A phenylalanine on a loop of the Legionella anti-anti-sigma factor marks one edge of the site explored here. Beside it lies a largely helical surface, with small and hydrophobic side chains bordered by charged ones.

The target sequence: MNSSSFIPAEHLLFTTVEAERKRLLDYCCSSTGKLLTIDLNKVSQCDSAGLAFLIEFKRLARIYNKQGKIKGITNAIFALAEFCGVDQILVEEHQE

The starting design, a 63-residue minibinder: MSEELTEEEEKELVERVKRLYKEEYGEEPDTEFVKFVVRIFADVKGKDELRKFLPKLVVYFPQ

The two are predicted to dock like this:
């Protein structure tokens, strides 16, 4: 059973997330567990494209019939998410 | 009757994002990636709100 987290690169930005999306898809597709987790602890920069990437994670988890959890949301990321109106999507947990 | 983007609406929004990105960063962004961002945010915010938000979405929160 695979319980490891996906750990993004330090920057989740418009210029960097293309490579991260490829890694994310592979993680979501190949994981054997029912819980997928992104750990944002190392992420120091996130823009609107980074938010889109995180929303994509939530959608991919649902497509693969799994729960998507986001850990380590910083105050800066949460403020950006609130400003964009997507904060609840990022913090929701579906542990069932 | 959901708030779907038409092809015309998506093209308009994509071009606006590309213009704003170039103004902010001085380079052209990847068109397919701009489409990705536009589609995701239109899906979650709705297209009317997204149109108002585009200038802020692209340039407002560099991290």
């Amino acid at each position: 059973m695979n319980s490891s987290s996906f750990i993004p690169a330090e920057h989740l930005l418009f210029t960097t997330v293309e490579a991260e999306r490829k890694r994310l898809l592979d993680y979501c597709c190949s994981s054997t567990g029912k819980l997928l987790t992104i750990d944002l602890n190392k992420v120091s920069q996130c823009d609107s494209a980074g938010l889109a990437f995180l929303i994509e994670f939530k959608r991919l988890a649902r497509i693969y019939n799994k729960q998507g959890k986001i850990k380590g949301i910083t105050n800066a990321i949460f403020a950006l998410a609130e400003f964009c109106g997507v904060d609840q999507i990022l913090v929701e947990e579906h542990q069932e | 009757m959901s708030e779907e983007l038409t092809e015309e609406e998506e093209k308009e929004l994509v071009e606006r994002v590309k213009r704003l990105y170039k103004e902010e960063y001085g380079e052209e962004p990847d068109t397919e990636f701009v489409k990705f961002v536009v589609r995701i945010f239109a899906d979650v915010k709705g297209k009317d709100e997204l149109r108002k938000f585009l200038p802020k979405l692209v340039v407002y929160f560099p991290q």

All structures and outcomes below were computed, and none came from an assay. Each step edited the best design so far, called the reference, and only a predicted improvement replaced it.

## Step 1: F41→M

F41, on the binder's second helix, rested against target S48, A52 and C84. Given F41→M, the model expected diminished binding. The variant could not be placed on the target with confidence, so its contacts were uncertain. A flexible chain may have been a poor substitute for the rigid ring.

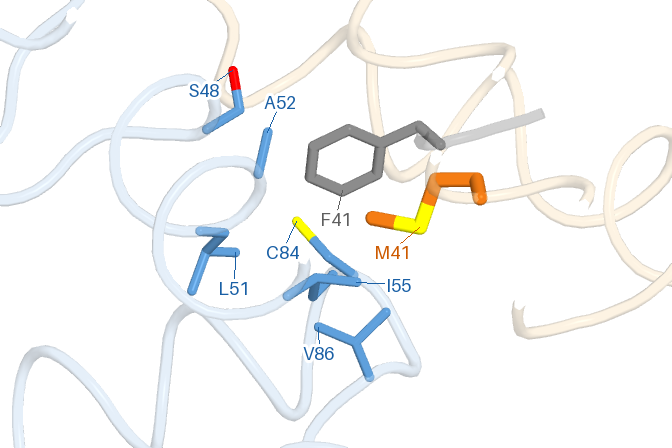
F41→M, with the old side chain in gray, the new one in orange, and target S48, L51, A52, I55, C84 and V86 in blue. In every panel, a dashed line is a polar contact in that particular model; a bond that most other predictions lack is treated as absent in the text.

## Step 2: L13→F

The binder's L13, in the first helix, had no consistent contact with the target. Given L13→F, the variant was expected to surpass the reference in binding, and it took over that role. The phenylalanine made no lasting contact either, so the interface did not explain the gain.

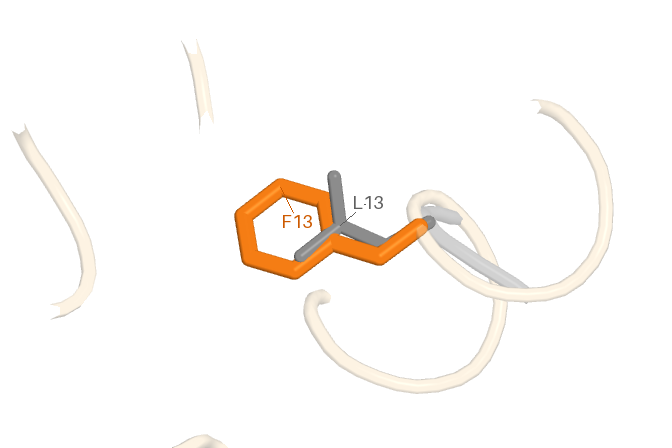
L13→F, with no target residue near enough to draw.

## Step 3: F33→T

F33, in the binder's second helix, spread across target F14, V17, E18, R21 and A49. The model's output for F33→T was greatly improved binding, and the edit was kept. Threonine touched only the target's F14. Perhaps the large ring had crowded this end of the site, and a compact side chain let the helix settle. Touching more residues need not mean fitting better.

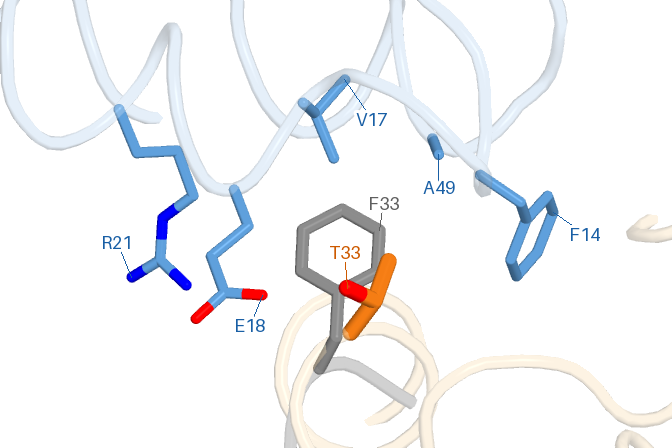
F33→T beside target F14, V17, E18, R21 and A49.

## Step 4: V44→A

Farther along that helix, V44 met target I55 and I89. On this prediction, V44→A made binding little different, and valine stayed. Alanine only grazed target V86 and I89, while binder F41 picked up target L51, which may have offset the loss.

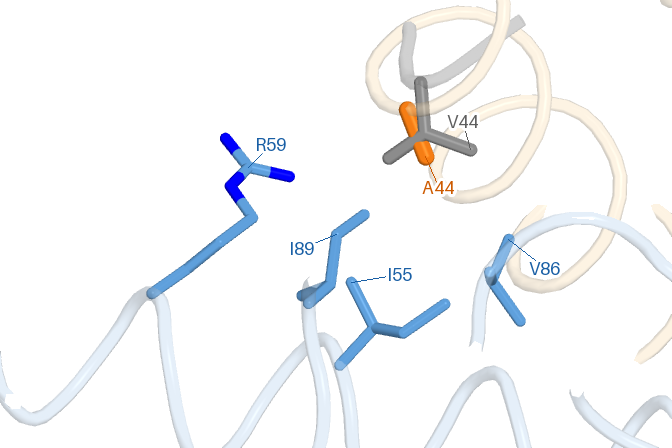
V44→A near target I55, R59, V86 and I89.

## Step 5: Y21→F/K56→E

The binder's Y21, in the first helix, lay against target F14, and its K56, in the third, against target F83. Given both edits, the model expected essentially unaltered binding, so neither was adopted. Both new side chains kept those partners, suggesting that the contacts relied more on carbon surfaces than on the hydroxyl or the positive charge.

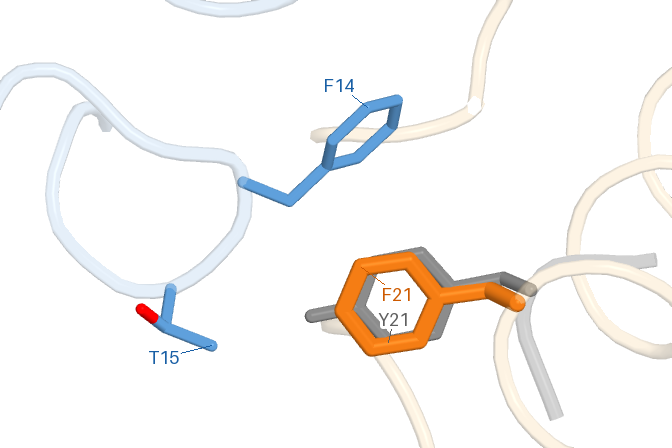
Y21→F next to target F14 and T15.

## Step 6: F36→W/I40→M

On the binder's second helix, F36 touched target R21, A52, F53 and E56, while I40 touched target A52, I55, E56 and R59. With both replaced, the variant was expected to fall short of the reference in binding.

Tryptophan added target V17 and A49 and a hydrogen bond to E56, and methionine kept isoleucine's partners. Contacts vanished elsewhere, however, including binder D43's packing with target R59. The added bulk may have shifted the helix, though neither edit was tested alone.

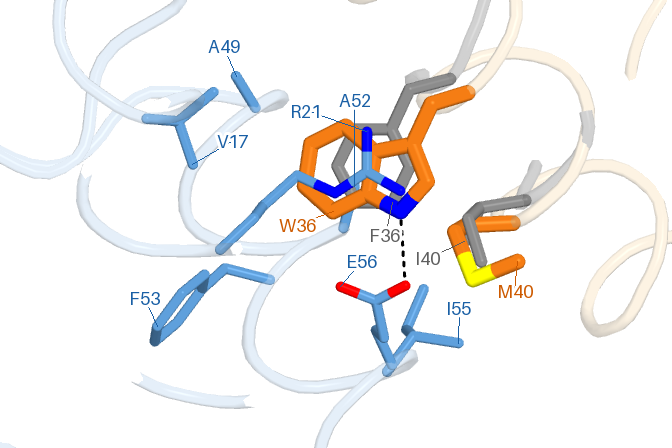
F36→W/I40→M among target V17, R21, A49, A52, F53, I55 and E56.

## Step 7: Y21→W/F41→L

Binder Y21 leaned on target F14, and binder F41 sat among target S48, A52, C84 and V86. For Y21→W/F41→L, the model returned severely impaired binding. Tryptophan still reached F14, but leucine merely brushed target I55 and V86. An underfilled hydrophobic patch seemed the likelier cause, although the tryptophan could have contributed.

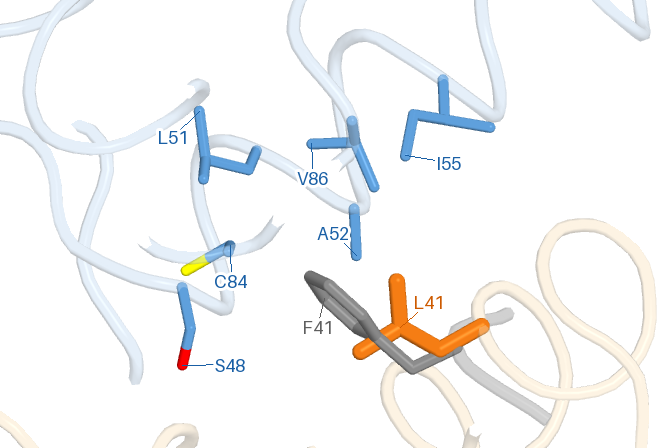
F41→L amid target S48, L51, A52, I55, C84 and V86.

## Step 8: V34→L/F36→W

V34, on the binder's second helix, contacted target F14, while F36 covered target R21, A52, F53 and E56. On this prediction, V34→L/F36→W made binding weaker.

Leucine retained F14, and tryptophan again gained target V17 and the hydrogen bond to E56. Meanwhile binder F41 lost target C84, and binder F61 lost target A79. Two setbacks sharing W36 hinted that its larger ring disturbed packing elsewhere.

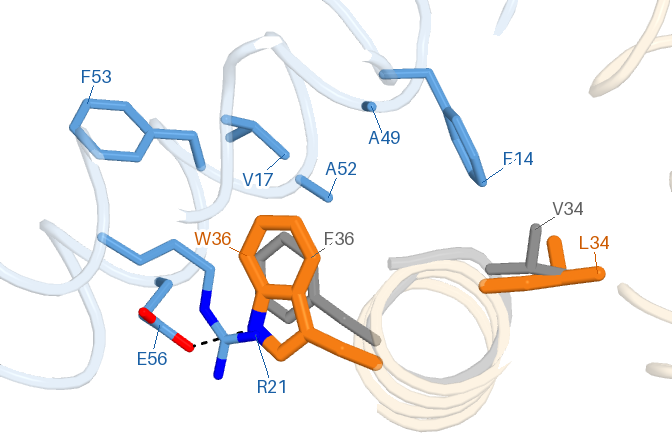
V34→L/F36→W with target F14, V17, R21, A49, A52, F53 and E56.

## Step 9: F36→I/Y60→W

Binder F36 spanned the target from R21 to E56, whereas Y60, in the binder's closing loop, only skimmed target L13, Q45 and D47. Given F36→I/Y60→W, the model expected reduced binding. The tryptophan settled against target D47 and L80, but isoleucine held only R21. Losing the ring's hold on target A52, F53 and E56 plausibly outweighed any gain in the loop.

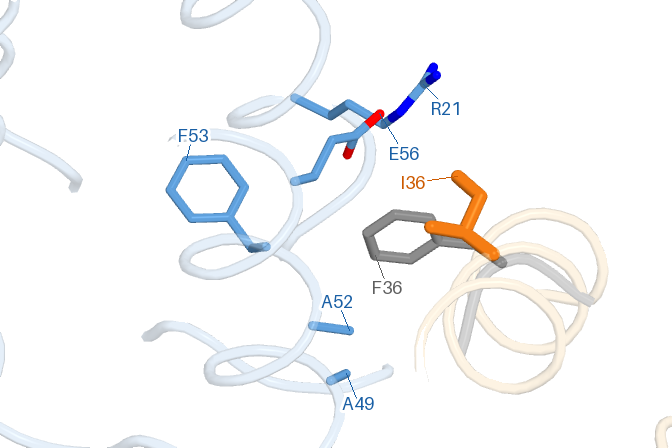
F36→I facing target R21, A49, A52, F53 and E56.

## Step 10: F61→Y

In the same binder loop, F61 nestled against target A79, L80 and F83. Given F61→Y, the variant was expected to roughly equal the reference in binding, and it was set aside. Tyrosine found no stable partner, and binder V59 lost target F83. That this cost so little suggested the loop's packing was secondary.

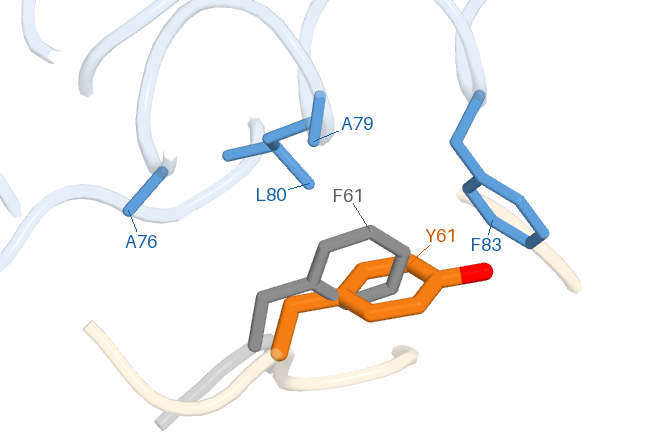
F61→Y near target A76, A79, L80 and F83.

## Step 11: F41→R

The binder's F41 occupied the patch formed by target S48, A52, C84 and V86. The model's verdict on F41→R was sharply impaired binding. No reliable bound arrangement emerged. Burying a charge on a mostly nonpolar surface is costly, which probably compounded the loss of the ring.

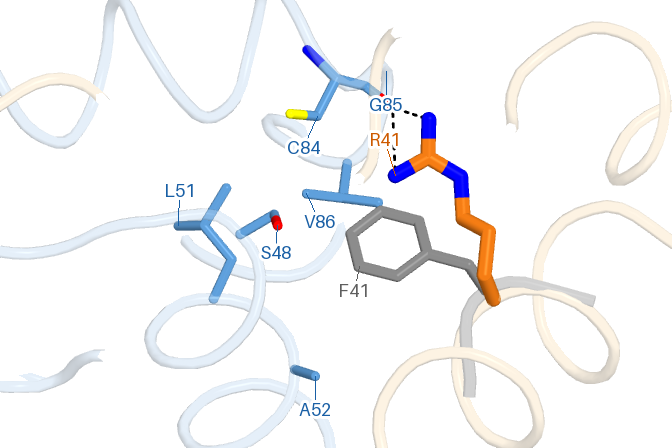
F41→R with target S48, L51, A52, C84, G85 and V86.

## Step 12: F36→T/K45→S

Binder F36 lay across target R21, A52, F53 and E56, and K45, later in the same helix, formed a hydrogen bond to the backbone of target C84. On this prediction, F36→T/K45→S weakened binding. Threonine kept only R21, and serine had no regular contact. Both seemed too short for their former jobs, but their shares of the loss could not be separated.

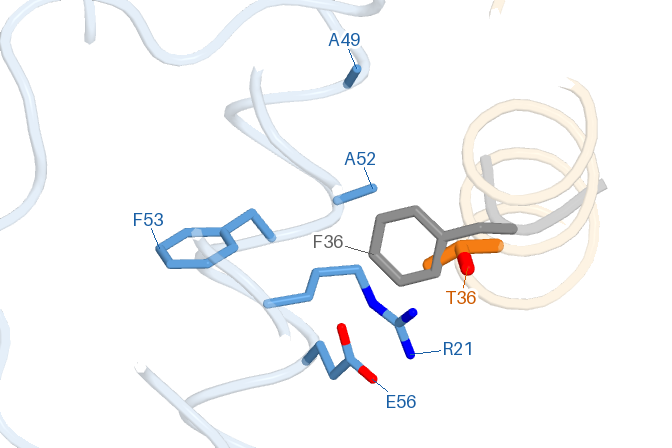
F36→T opposite target R21, A49, A52, F53 and E56.

## Step 13: D30→S/F53→N

D30, in the loop before the binder's second helix, sat close to the likewise negative target E18. The binder's F53, in the third helix, touched target C84. Given D30→S/F53→N, the model expected improved binding, and this variant became the reference.

Serine lightly touched E18, while asparagine made no persistent contact. Binder V17 gained target F14, binder F41 gained target L51, and binder K56 formed a hydrogen bond to the backbone of target F83. Relief of charge repulsion was a plausible reason, but either edit could have been responsible.

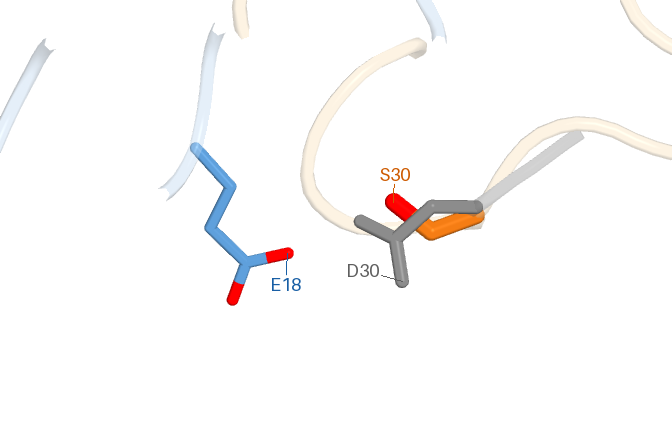
D30→S beside target E18.

## Step 14: P29→Y

The binder's loop residue P29 rested on target F14. With P29→Y, the variant was expected to fall far short of the reference in binding. Tyrosine reached both target F14 and T15, but binder V17 lost F14, and binder Q63 lost target A76 and its hydrogen bond to the backbone of target C46. The compact, rigid proline may have held the loop in a shape that seated the whole binder.

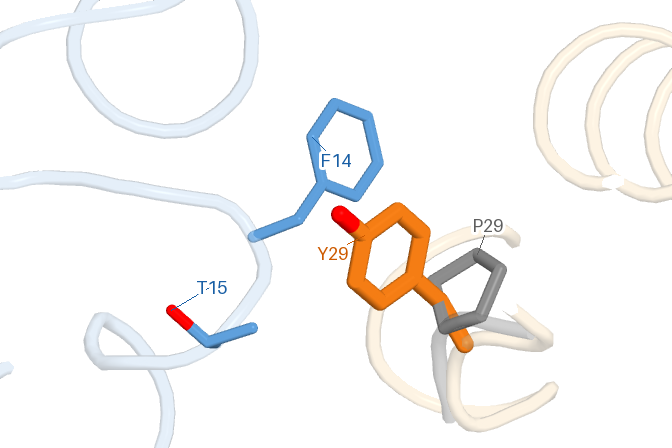
P29→Y next to target F14 and T15.

## Step 15: V44→A

In the updated reference, binder V44 still met target I55 and I89. The model's output for V44→A was again largely unaltered binding, and valine remained. Alanine made only glancing contact with target V86 and I89, and binder V17 slipped off target F14. Matching results in two backgrounds suggested that valine's extra bulk contributed little.

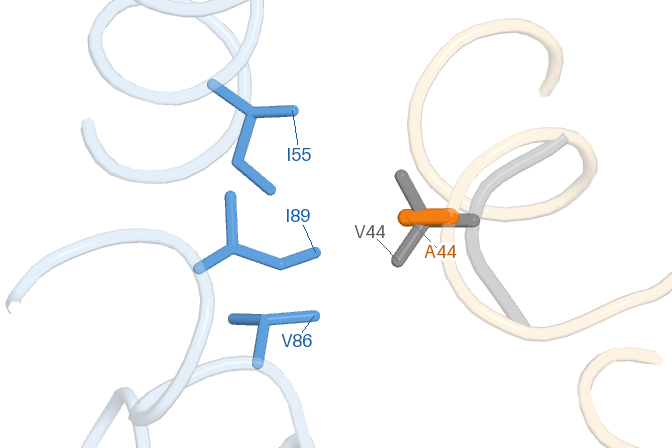
V44→A with target I55, V86 and I89.

## Step 16: E28→D

E28, in the loop after the binder's first helix, had no settled target partner. On this prediction, E28→D left binding about the same, so the reference stood. Aspartate also stayed clear of the target, and keeping the charge at an unengaged position probably mattered little. Other contacts traded places: binder S30 gained a hydrogen bond to target E18, for instance, while binder K56 lost its bond to target F83.

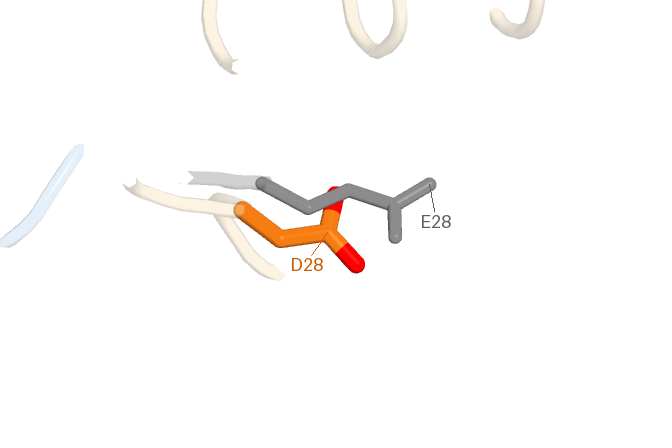
E28→D, with no target residue close enough to show.

## Step 17: I40→T

Binder I40 contacted target A52, I55, E56 and R59. Given I40→T, the model expected nearly unchanged binding, and isoleucine was retained. Threonine kept A52 and I55, and the salt bridge from binder D43 to target R59 disappeared. A small branched side chain apparently sufficed, and the salt bridge seemed dispensable.

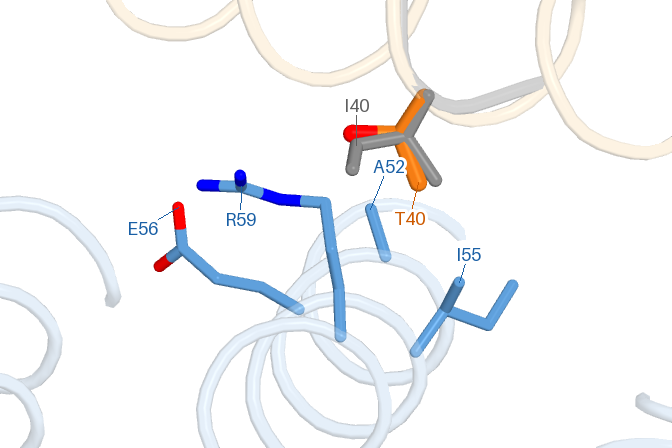
I40→T against target A52, I55, E56 and R59.

## Step 18: T33→I

The binder's T33 touched just F14 on the target. Given T33→I, the variant was expected to bind about as well as the reference, which stayed in place. Isoleucine added target V17 and E18, while the binder's own V17 lost F14. Both side chains are branched and smaller than phenylalanine, so the gain in step 3 probably owed more to size and shape than to threonine's hydroxyl.

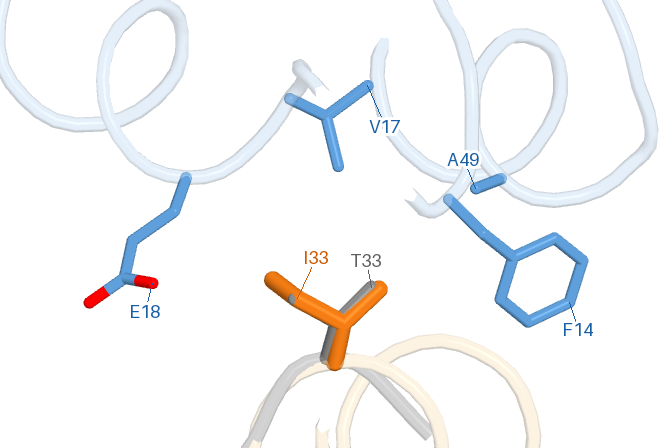
T33→I near target F14, V17, E18 and A49.

## Step 19: F36→L/F41→D

Binder F36 met target R21, A52, F53 and E56, and binder F41 now met target S48, L51, A52, C84 and V86. For F36→L/F41→D, the model reported heavily impaired binding. Leucine kept only A52 and E56, aspartate scarcely reached V86, and binder L57 lost its packing with target S48. A charge in the hydrophobic patch was a likely cause, as in step 11, though losing the other ring may also have hurt.

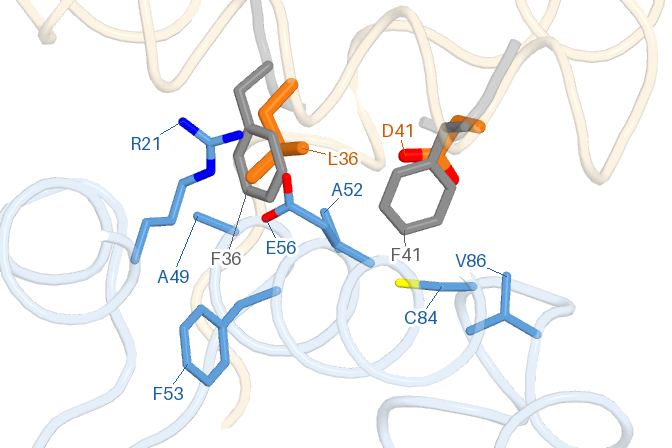
F36→L/F41→D among target R21, A49, A52, F53, E56, C84 and V86.

## The final design and its lessons

The best design came from step 13 and carried L13→F/D30→S/F33→T/F53→N. It was predicted to bind far better than the start, with a confidently modelled interface.

Its sequence: MSEELTEEEEKEFVERVKRLYKEEYGEEPSTETVKFVVRIFADVKGKDELRKNLPKLVVYFPQ

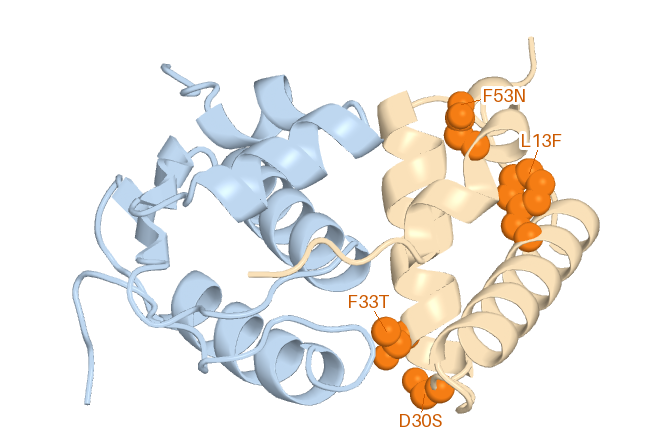
The final complex, with the target in pale blue, the binder in pale orange, and side chains that differ from the start as orange spheres.

The predictions favored two phenylalanines on the binder's second helix: F41 over target S48, L51, A52, C84 and V86, and F36 across target R21, A52, F53 and E56. Every variant replacing either fared worse, although F36 was only ever changed alongside another residue.

Around target F14, they favored a cluster of binder V17, Y21, P29, T33, V34 and V37, with proline at 29 and a modest branched side chain, threonine or isoleucine, at 33. A neutral residue at binder position 30, near target E18, was favored together with N53, and binder F13 helped for reasons the contacts did not reveal. Binder positions 40 and 44 tolerated smaller side chains, and 61 accepted tyrosine.

What the predictions disfavored most was a large aromatic ring at binder position 29 or 33, and giving up the phenylalanine at 41, particularly for a charged side chain.